Researcher: The surface this minibinder covers on its target, the transcriptional regulator MraZ from Desulfovibrio, is a largely nonpolar patch of helices and loop, with a few charged side chains.

The target sequence is MAGKRGKNGRDSASLQAGGKKWQIVTKDGSSCPSRRKQVAVRKLFTKSSQRSLDDKGRLMLPAAFREALTAESGGTFWLTCLYGRLVAYLPDEWDALVEELYRIPAPSPALVRFCAKVVGLAEELSCNRQGRVRIPQPLLKEAGIAVTAGAGAQVMVIGMYSRFEIWDLERFNAIDTGDVSAELAAKGLSIGL

The starting binder is MSPKQRTAVEAMEEARKEERRWRRMGARGEITPKKARVLIRLHKDHFANTKRWLESLIAEAAQ

Predicted complex (target, then binder):
């Protein structure tokens, strides 16, 4: 386990890490980087499955995901698009992300626009008791999920522990990892793959 | 003006443009008031953070 993000002082460093916290002195001489998250990750969303999205943008979430959402937030979550796929955040994790975005110093024009797009496309959604959720069309379009009238679309719903993702199925299946076994061996990694 | 100072000015201009855009969209009801508040704050904070950085760059260069 890589250590915690430094607290501290100033950690300097690149606004990391340390856990925690971060930097950096102001004119009043104080600096306190905040920690966004402990090392322990909530293991709420741990499986992946292919699902159907109907032509109205409705998706049945896996039962385990519905149960986790109900327990953690009463069924609500934030959905946005990052790098061509949808990412779902619990409300507390969404709020923490937005707080980090507020703190970015000197963002390039591209980063300003990136942040505006991520937040501007984001929607707070709820699943019903059966786990059904309707994904807004702007998010489907941004994620490249083409919904065909009468047929809908196929997606991969992927657990990422504290969050989950939704990908167009064909784009997910087209991810090319190549043959990484030699690289893993060269880095001295013994993993049960 | 140094490249870092130019970058800061450009970032401040972009943040101001985005803040005005979201404020107009909120006033027109094109986004919810809650979303508008978050987006307006986002760009106001980007502007303020960048302004502080620019001020430190200017002070450093004056030494």
């Amino acid at each position: 386990m890589a250590g915690k993000r430094g607290k501290n002082g100033r950690d300097s460093a690149s606004l990391q890490a340390g856990g925690k916290k971060w930097q950096i002195v102001t004119k009043d001489g104080s600096s306190c980087p905040s920690r966004r998250k402990q090392v322990a990750v909530r293991k709420l969303f741990t499986k992946s499955s292919q699902r159907s999205l109907d032509d109205k943008g409705r998706l049945m979430l896996p039962a385990a995901f519905r149960e986790a959402l109900t327990a953690e937030s009463g069924g609500t979550f934030w959905l946005t698009c990052l790098y061509g796929r949808l990412v779902a955040y619990l409300p507390d994790e969404w709020d923490a992300l937005v707080e980090e975005l507020y703190r970015i110093p000197a963002p390039s024009p591209a980063l300003v626009r990136f942040c505006a797009k991520v937040v501007g496309l984001a929607e707070e959604l709820s699943c019903n008791r059966q786990g059904r959720v309707r994904i807004p069309q702007p998010l489907l379009k941004e994620a490249g999920i083409a919904v065909t009238a009468g047929a809908g679309a196929q997606v991969m719903v992927i657990g990422m522990y504290s969050r989950f993702e939704i990908w167009d199925l064909e784009r997910f299946n087209a991810i090319d990892t190549g043959d990484v076994s030699a690289e893993l061996a060269a880095k001295g990694l013994s993993i049960g793959l | 003006m140094s490249p870092k100072q130019r970058t800061a000015v450009e970032a401040m201009e972009e943040a101001r443009k985005e803040e005005r855009r979201w404020r107009r969209m909120g006033a027109r009801g094109e986004i919810t008031p809650k979303k508008a508040r978050v987006l307006i704050r986002l760009h106001k904070d980007h502007f303020a953070n960048t302004k502080r950085w620019l001020e430190s760059l200017i002070a450093e260069a004056a030494q």

Modeller: The binder lays two helices across that patch. All structures and outcomes here are computed, not measured. Each step mutates the incumbent, the best binder so far, and only improvements carry forward.

Researcher: After L42->F and D45->T in helix 2, does it bind more or less avidly?

Modeller: Far less avidly, the prediction says. L42 sat against target L101, Y102 and C115, and D45 against Y102. The variant has no reliable placement, and either mutation could be responsible.

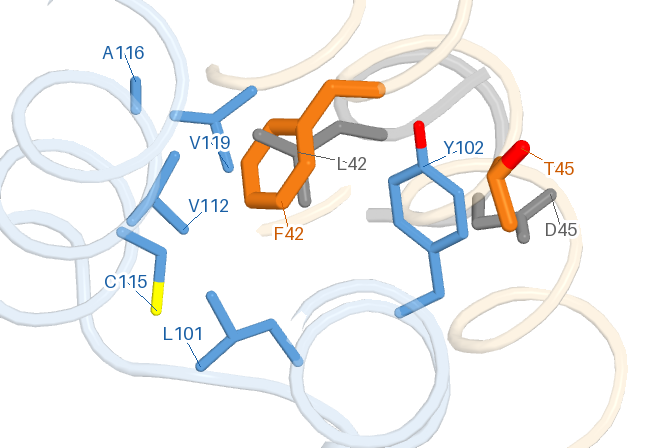
L42->F and D45->T near target L101, Y102 and C115, with old side chains gray, new ones orange and target residues blue. Throughout, dashed lines are the polar contacts of just the one model drawn; the discussion ignores those that don't recur across predictions.

Researcher: Would L42->F alone be a step backward?

Modeller: Yes, predicted binding worsens sharply, again without a dependable pose. The nonpolar site formed by target L101, Y102 and C115 probably fits leucine's shape better than a rigid ring.

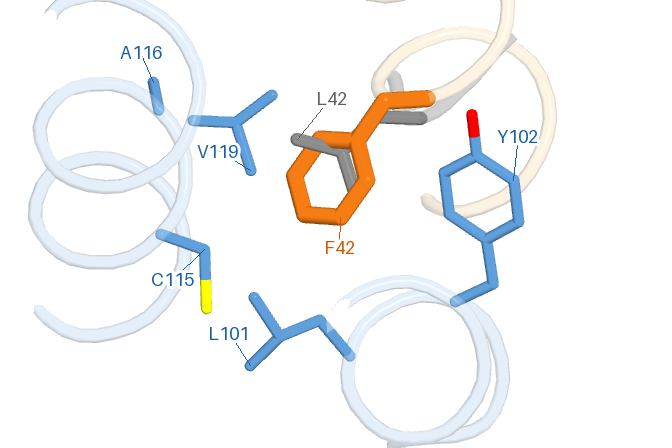
L42->F amid target L101, Y102 and C115.

Researcher: Do V38->W and L42->N weaken the interaction?

Modeller: Yes, severely in the prediction. Both original residues leaned on target Y102, and no clear arrangement replaces theirs. Burying polar asparagine is plausibly costly, though tryptophan's bulk may contribute.

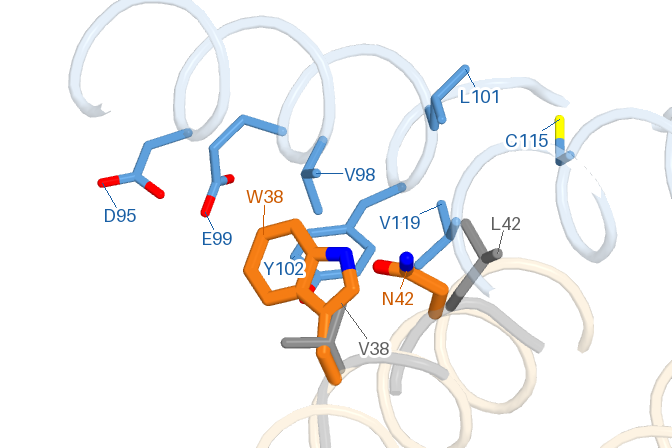
V38->W and L42->N overlaid on the earlier pose, near target V98, L101 and Y102.

Researcher: After E18->N in helix 1, is binding more or less avid?

Modeller: More avid, by the prediction, so this becomes the incumbent. Either residue only grazes target V112 and A116, leaving the gain unexplained locally. Elsewhere, binder A11 picks up target S108 and P109, and binder W22 reaches target G120, while binder T50 eases off target A106.

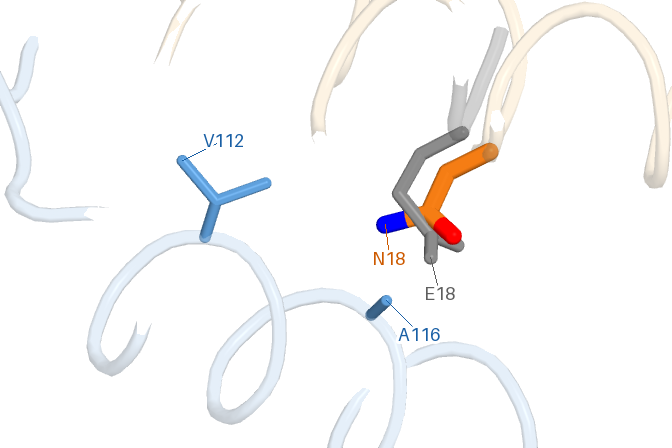
E18->N beside target V112 and A116.

Researcher: Would E10->L with T50->L be a setback?

Modeller: Yes, a large one is predicted. E10 merely brushed target P109, and T50 target A106 and P107. Such light contacts don't explain the loss, and the variant's position is uncertain.

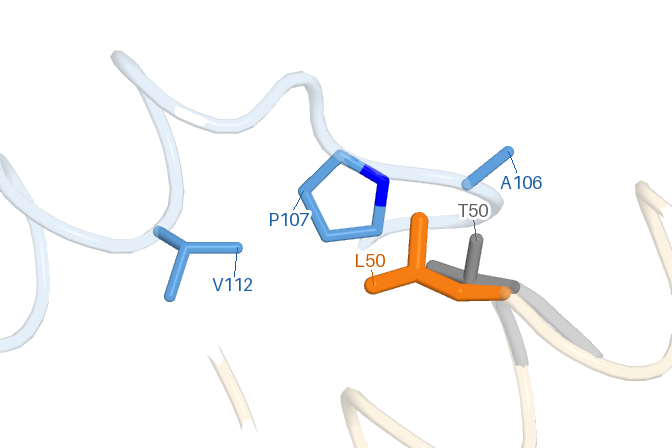
T50->L overlaid on the earlier pose, near target A106 and P107.

Researcher: Do N18->Y and H43->M weaken the interaction?

Modeller: No, the modelled interaction tightens greatly, and both join the incumbent. Where asparagine hardly reached, Y18 lies against target R113 and A116. On helix 2, M43 keeps histidine's contact with target A116 and adds V112. Binder E14 also gains target P109, while binder V38 loosens from target Y102. Better coverage of nonpolar surface probably helps, but neither mutation can be credited alone.

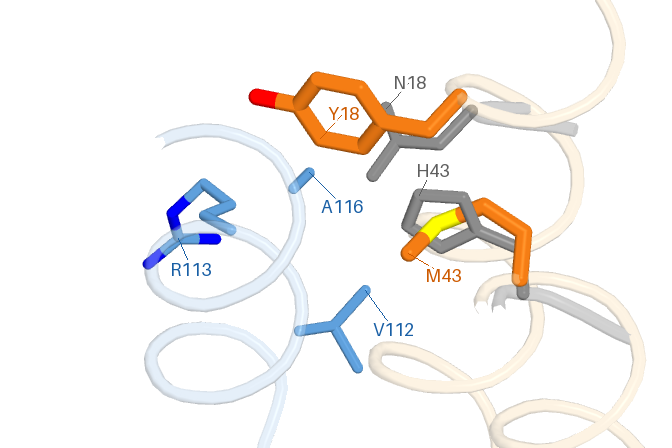
N18->Y and H43->M by target V112, R113 and A116.

Researcher: With A11->Y and N49->T, does it bind more or less avidly?

Modeller: Much less avidly, as computed, with no trustworthy pose. A11 nestled against target S108 and P109, and N49 hydrogen-bonded to the target backbone at Y102 and I104. Tyrosine may crowd the loop, or threonine may fall short of those bonds.

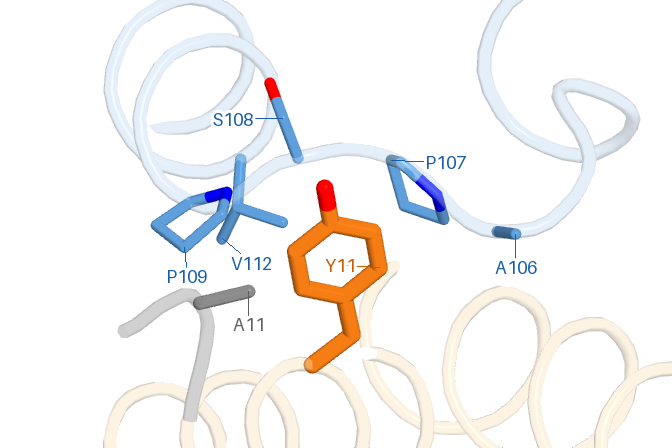
A11->Y next to target S108 and P109.

Researcher: Would W22->N be a step backward?

Modeller: Yes, expected binding falls steeply. The helix 1 tryptophan covered target A116, whereas asparagine makes no lasting contact, presumably being too small and polar. Binder H46 gains target V112 without making up the loss.

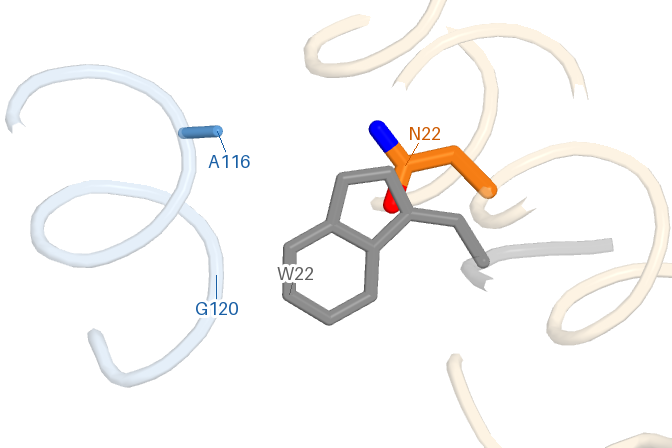
W22->N near target A116 and G120.

Researcher: Do E14->F and V38->W loosen the interaction?

Modeller: Yes, greatly, and the predicted placement becomes unreliable. E14 lay along target P109, V112 and R113, forming a salt bridge with R113 that phenylalanine cannot make. V38 only skimmed target V98, Y102 and V119, and tryptophan's own effect remains unresolved.

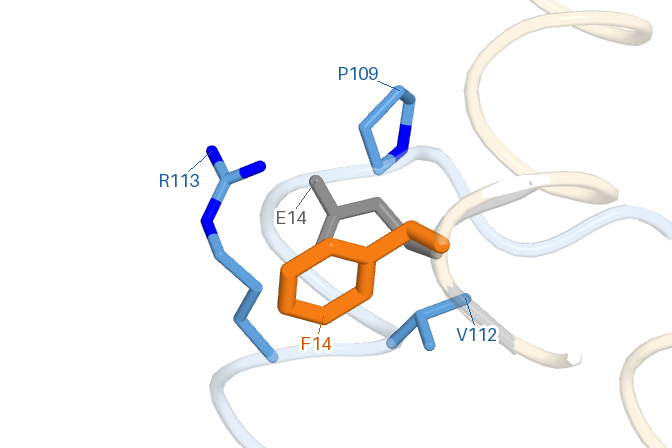
E14->F overlaid on the earlier pose, beside target P109, V112 and R113.

Researcher: After H46->Y in helix 2, is binding more or less avid?

Modeller: Far less avid, the prediction indicates. Tyrosine keeps histidine's hydrogen bond to the target's L101 backbone and its contacts with P107 and C115, and adds packing against L101, I104 and V112. But binder N49 loses its bonds to target Y102 and I104. The larger ring may gain contact at its neighbour's expense.

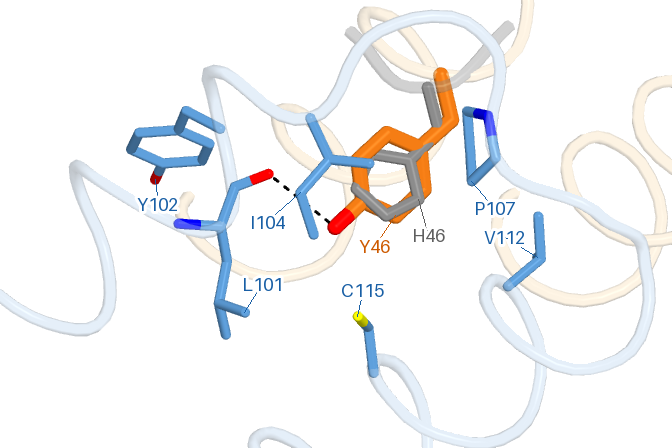
H46->Y among target L101, I104, P107 and C115.

Researcher: Would L42->M set the binder back?

Modeller: Yes, modelled binding is much worse. Methionine meets the same target residues as leucine, L101, Y102, C115 and V119, yet the binder shifts and its N49 loses the bond to target Y102. Leucine's branched shape seems to matter for seating the helix.

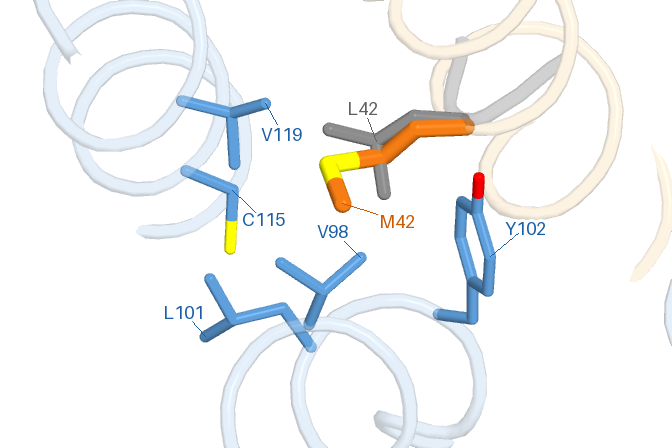
L42->M near target L101, Y102 and V119, with the old binder overlaid on the new pose.

Researcher: Does R41->I weaken the interaction?

Modeller: Yes, a large loss is predicted, with no convincing pose. Arginine reached from helix 2 to target Y102, which shorter isoleucine may not cover. Charge could matter too, since R41 paired with target E99 in the starting design.

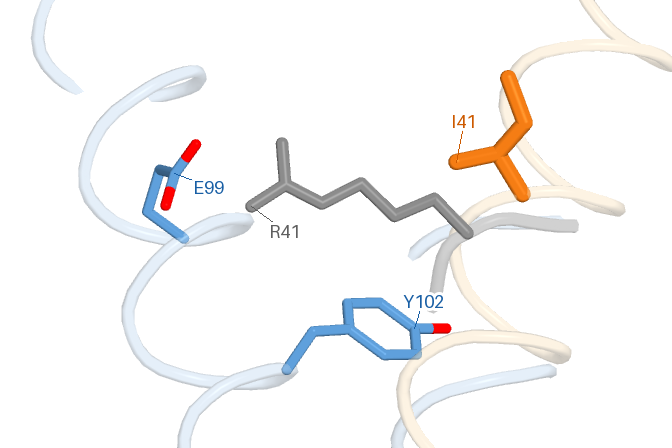
R41->I beside target E99 and Y102.

Researcher: After K35->D and L39->M, does it bind more or less avidly?

Modeller: Much less avidly in the prediction, and its placement is unclear. K35 hydrogen-bonded to the target backbone at G120 and A122 and formed a salt bridge with E123, which aspartate would likely repel. L39 rested on target V119 and G120, so changing it may also cost something.

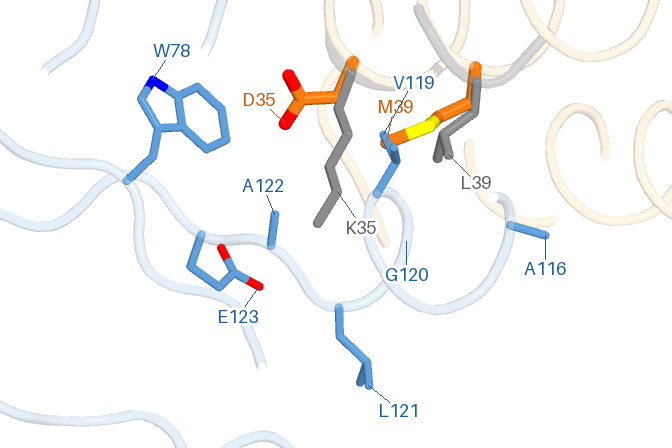
K35->D and L39->M overlaid on the earlier pose, near target V119, G120, A122 and E123.

Researcher: Would L42->I with H46->L be a step backward?

Modeller: Yes, computed binding drops heavily. I42 retains target V119 and gains V98 but gives up L101, Y102 and C115. L46 retains target C115, losing P107 and the L101 hydrogen bond, which its side chain cannot form. Binder M43 also leaves target V112. Either mutation could drive the loss.

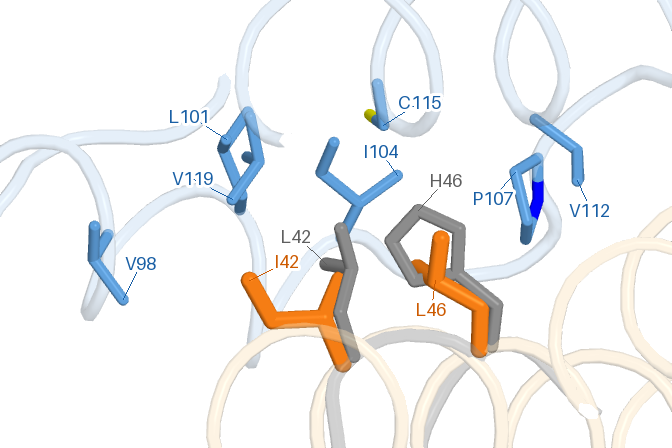
L42->I and H46->L among target V98, L101, C115 and V119.

Researcher: Do A11->L and L39->I weaken the interaction?

Modeller: Yes, it is predicted to be far weaker, with no settled pose. A11 fitted against target S108 and P109, and L39 against target V119 and G120. Extra bulk at the first site or altered branching at the second may spoil the fit.

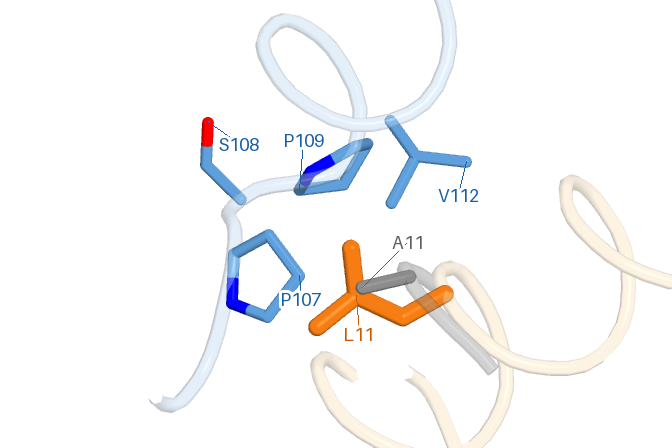
A11->L overlaid on the earlier pose, by target S108 and P109.

Researcher: With A11->I and W53->V, is binding more or less avid?

Modeller: Far less avid, as modelled, and the arrangement is uncertain. Isoleucine may crowd alanine's spot against target S108 and P109, while valine may not reach target A106 as the helix 2 tryptophan did.

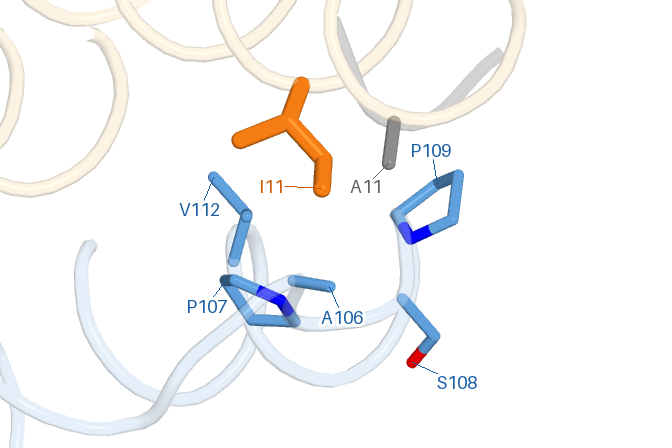
A11->I near target P107, S108 and P109.

Researcher: Would W22->F with T50->A be a step backward?

Modeller: No, a predicted step forward, giving a new incumbent. F22 preserves the aromatic contact with target A116, and A50 settles against target P107, which threonine only brushed. Binder T7, H46 and N49 gain contacts with target S108, V112 and P107, respectively. Small, helix-friendly alanine may let the loop sit closer, though the two effects aren't separated.

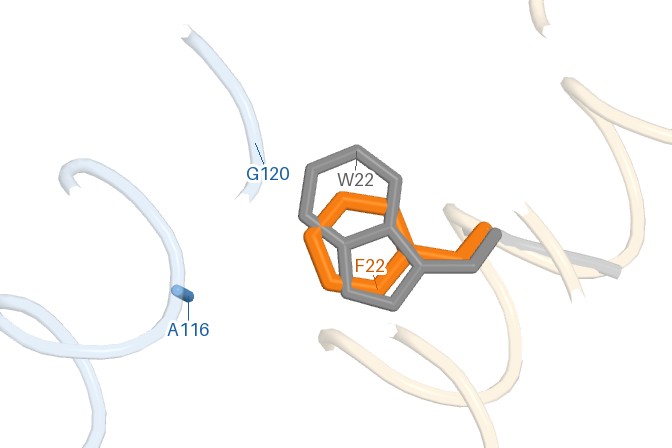
W22->F beside target A116 and G120.

Researcher: Which variant ranks best overall?

Modeller: That incumbent, predicted to bind far better than the start. Its net mutations are E18->Y, W22->F, H43->M and T50->A.

Its sequence is MSPKQRTAVEAMEEARKYERRFRRMGARGEITPKKARVLIRLMKDHFANAKRWLESLIAEAAQ

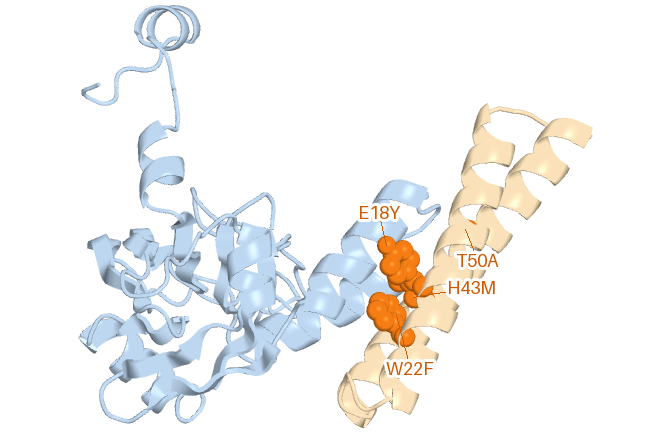
The final complex, with the target pale blue, the binder pale orange and side chains differing from the start as orange spheres.

Researcher: What does this target want from a binder?

Modeller: The predictions favor a closely fitted centre on helix 2: leucine at 42 against target L101, Y102, C115 and V119, histidine at 46 bonding to the target backbone, and arginine at 41 over target Y102. On helix 1, they favor an aromatic ring at 22 over target A116.

Other preferences rest on paired mutations and are less certain. Binder Y18 and M43 cover the target helix around A116, small A11 and A50 sit by the target loop, binder N49 bonds to backbone, and binder E14 and K35 complement target R113 and E123.

The predictions argue against reshaping binder L42, even conservatively, enlarging H46, or putting a small polar residue at 22, and more tentatively against adding bulk at 11 or 50 or removing those charge pairs.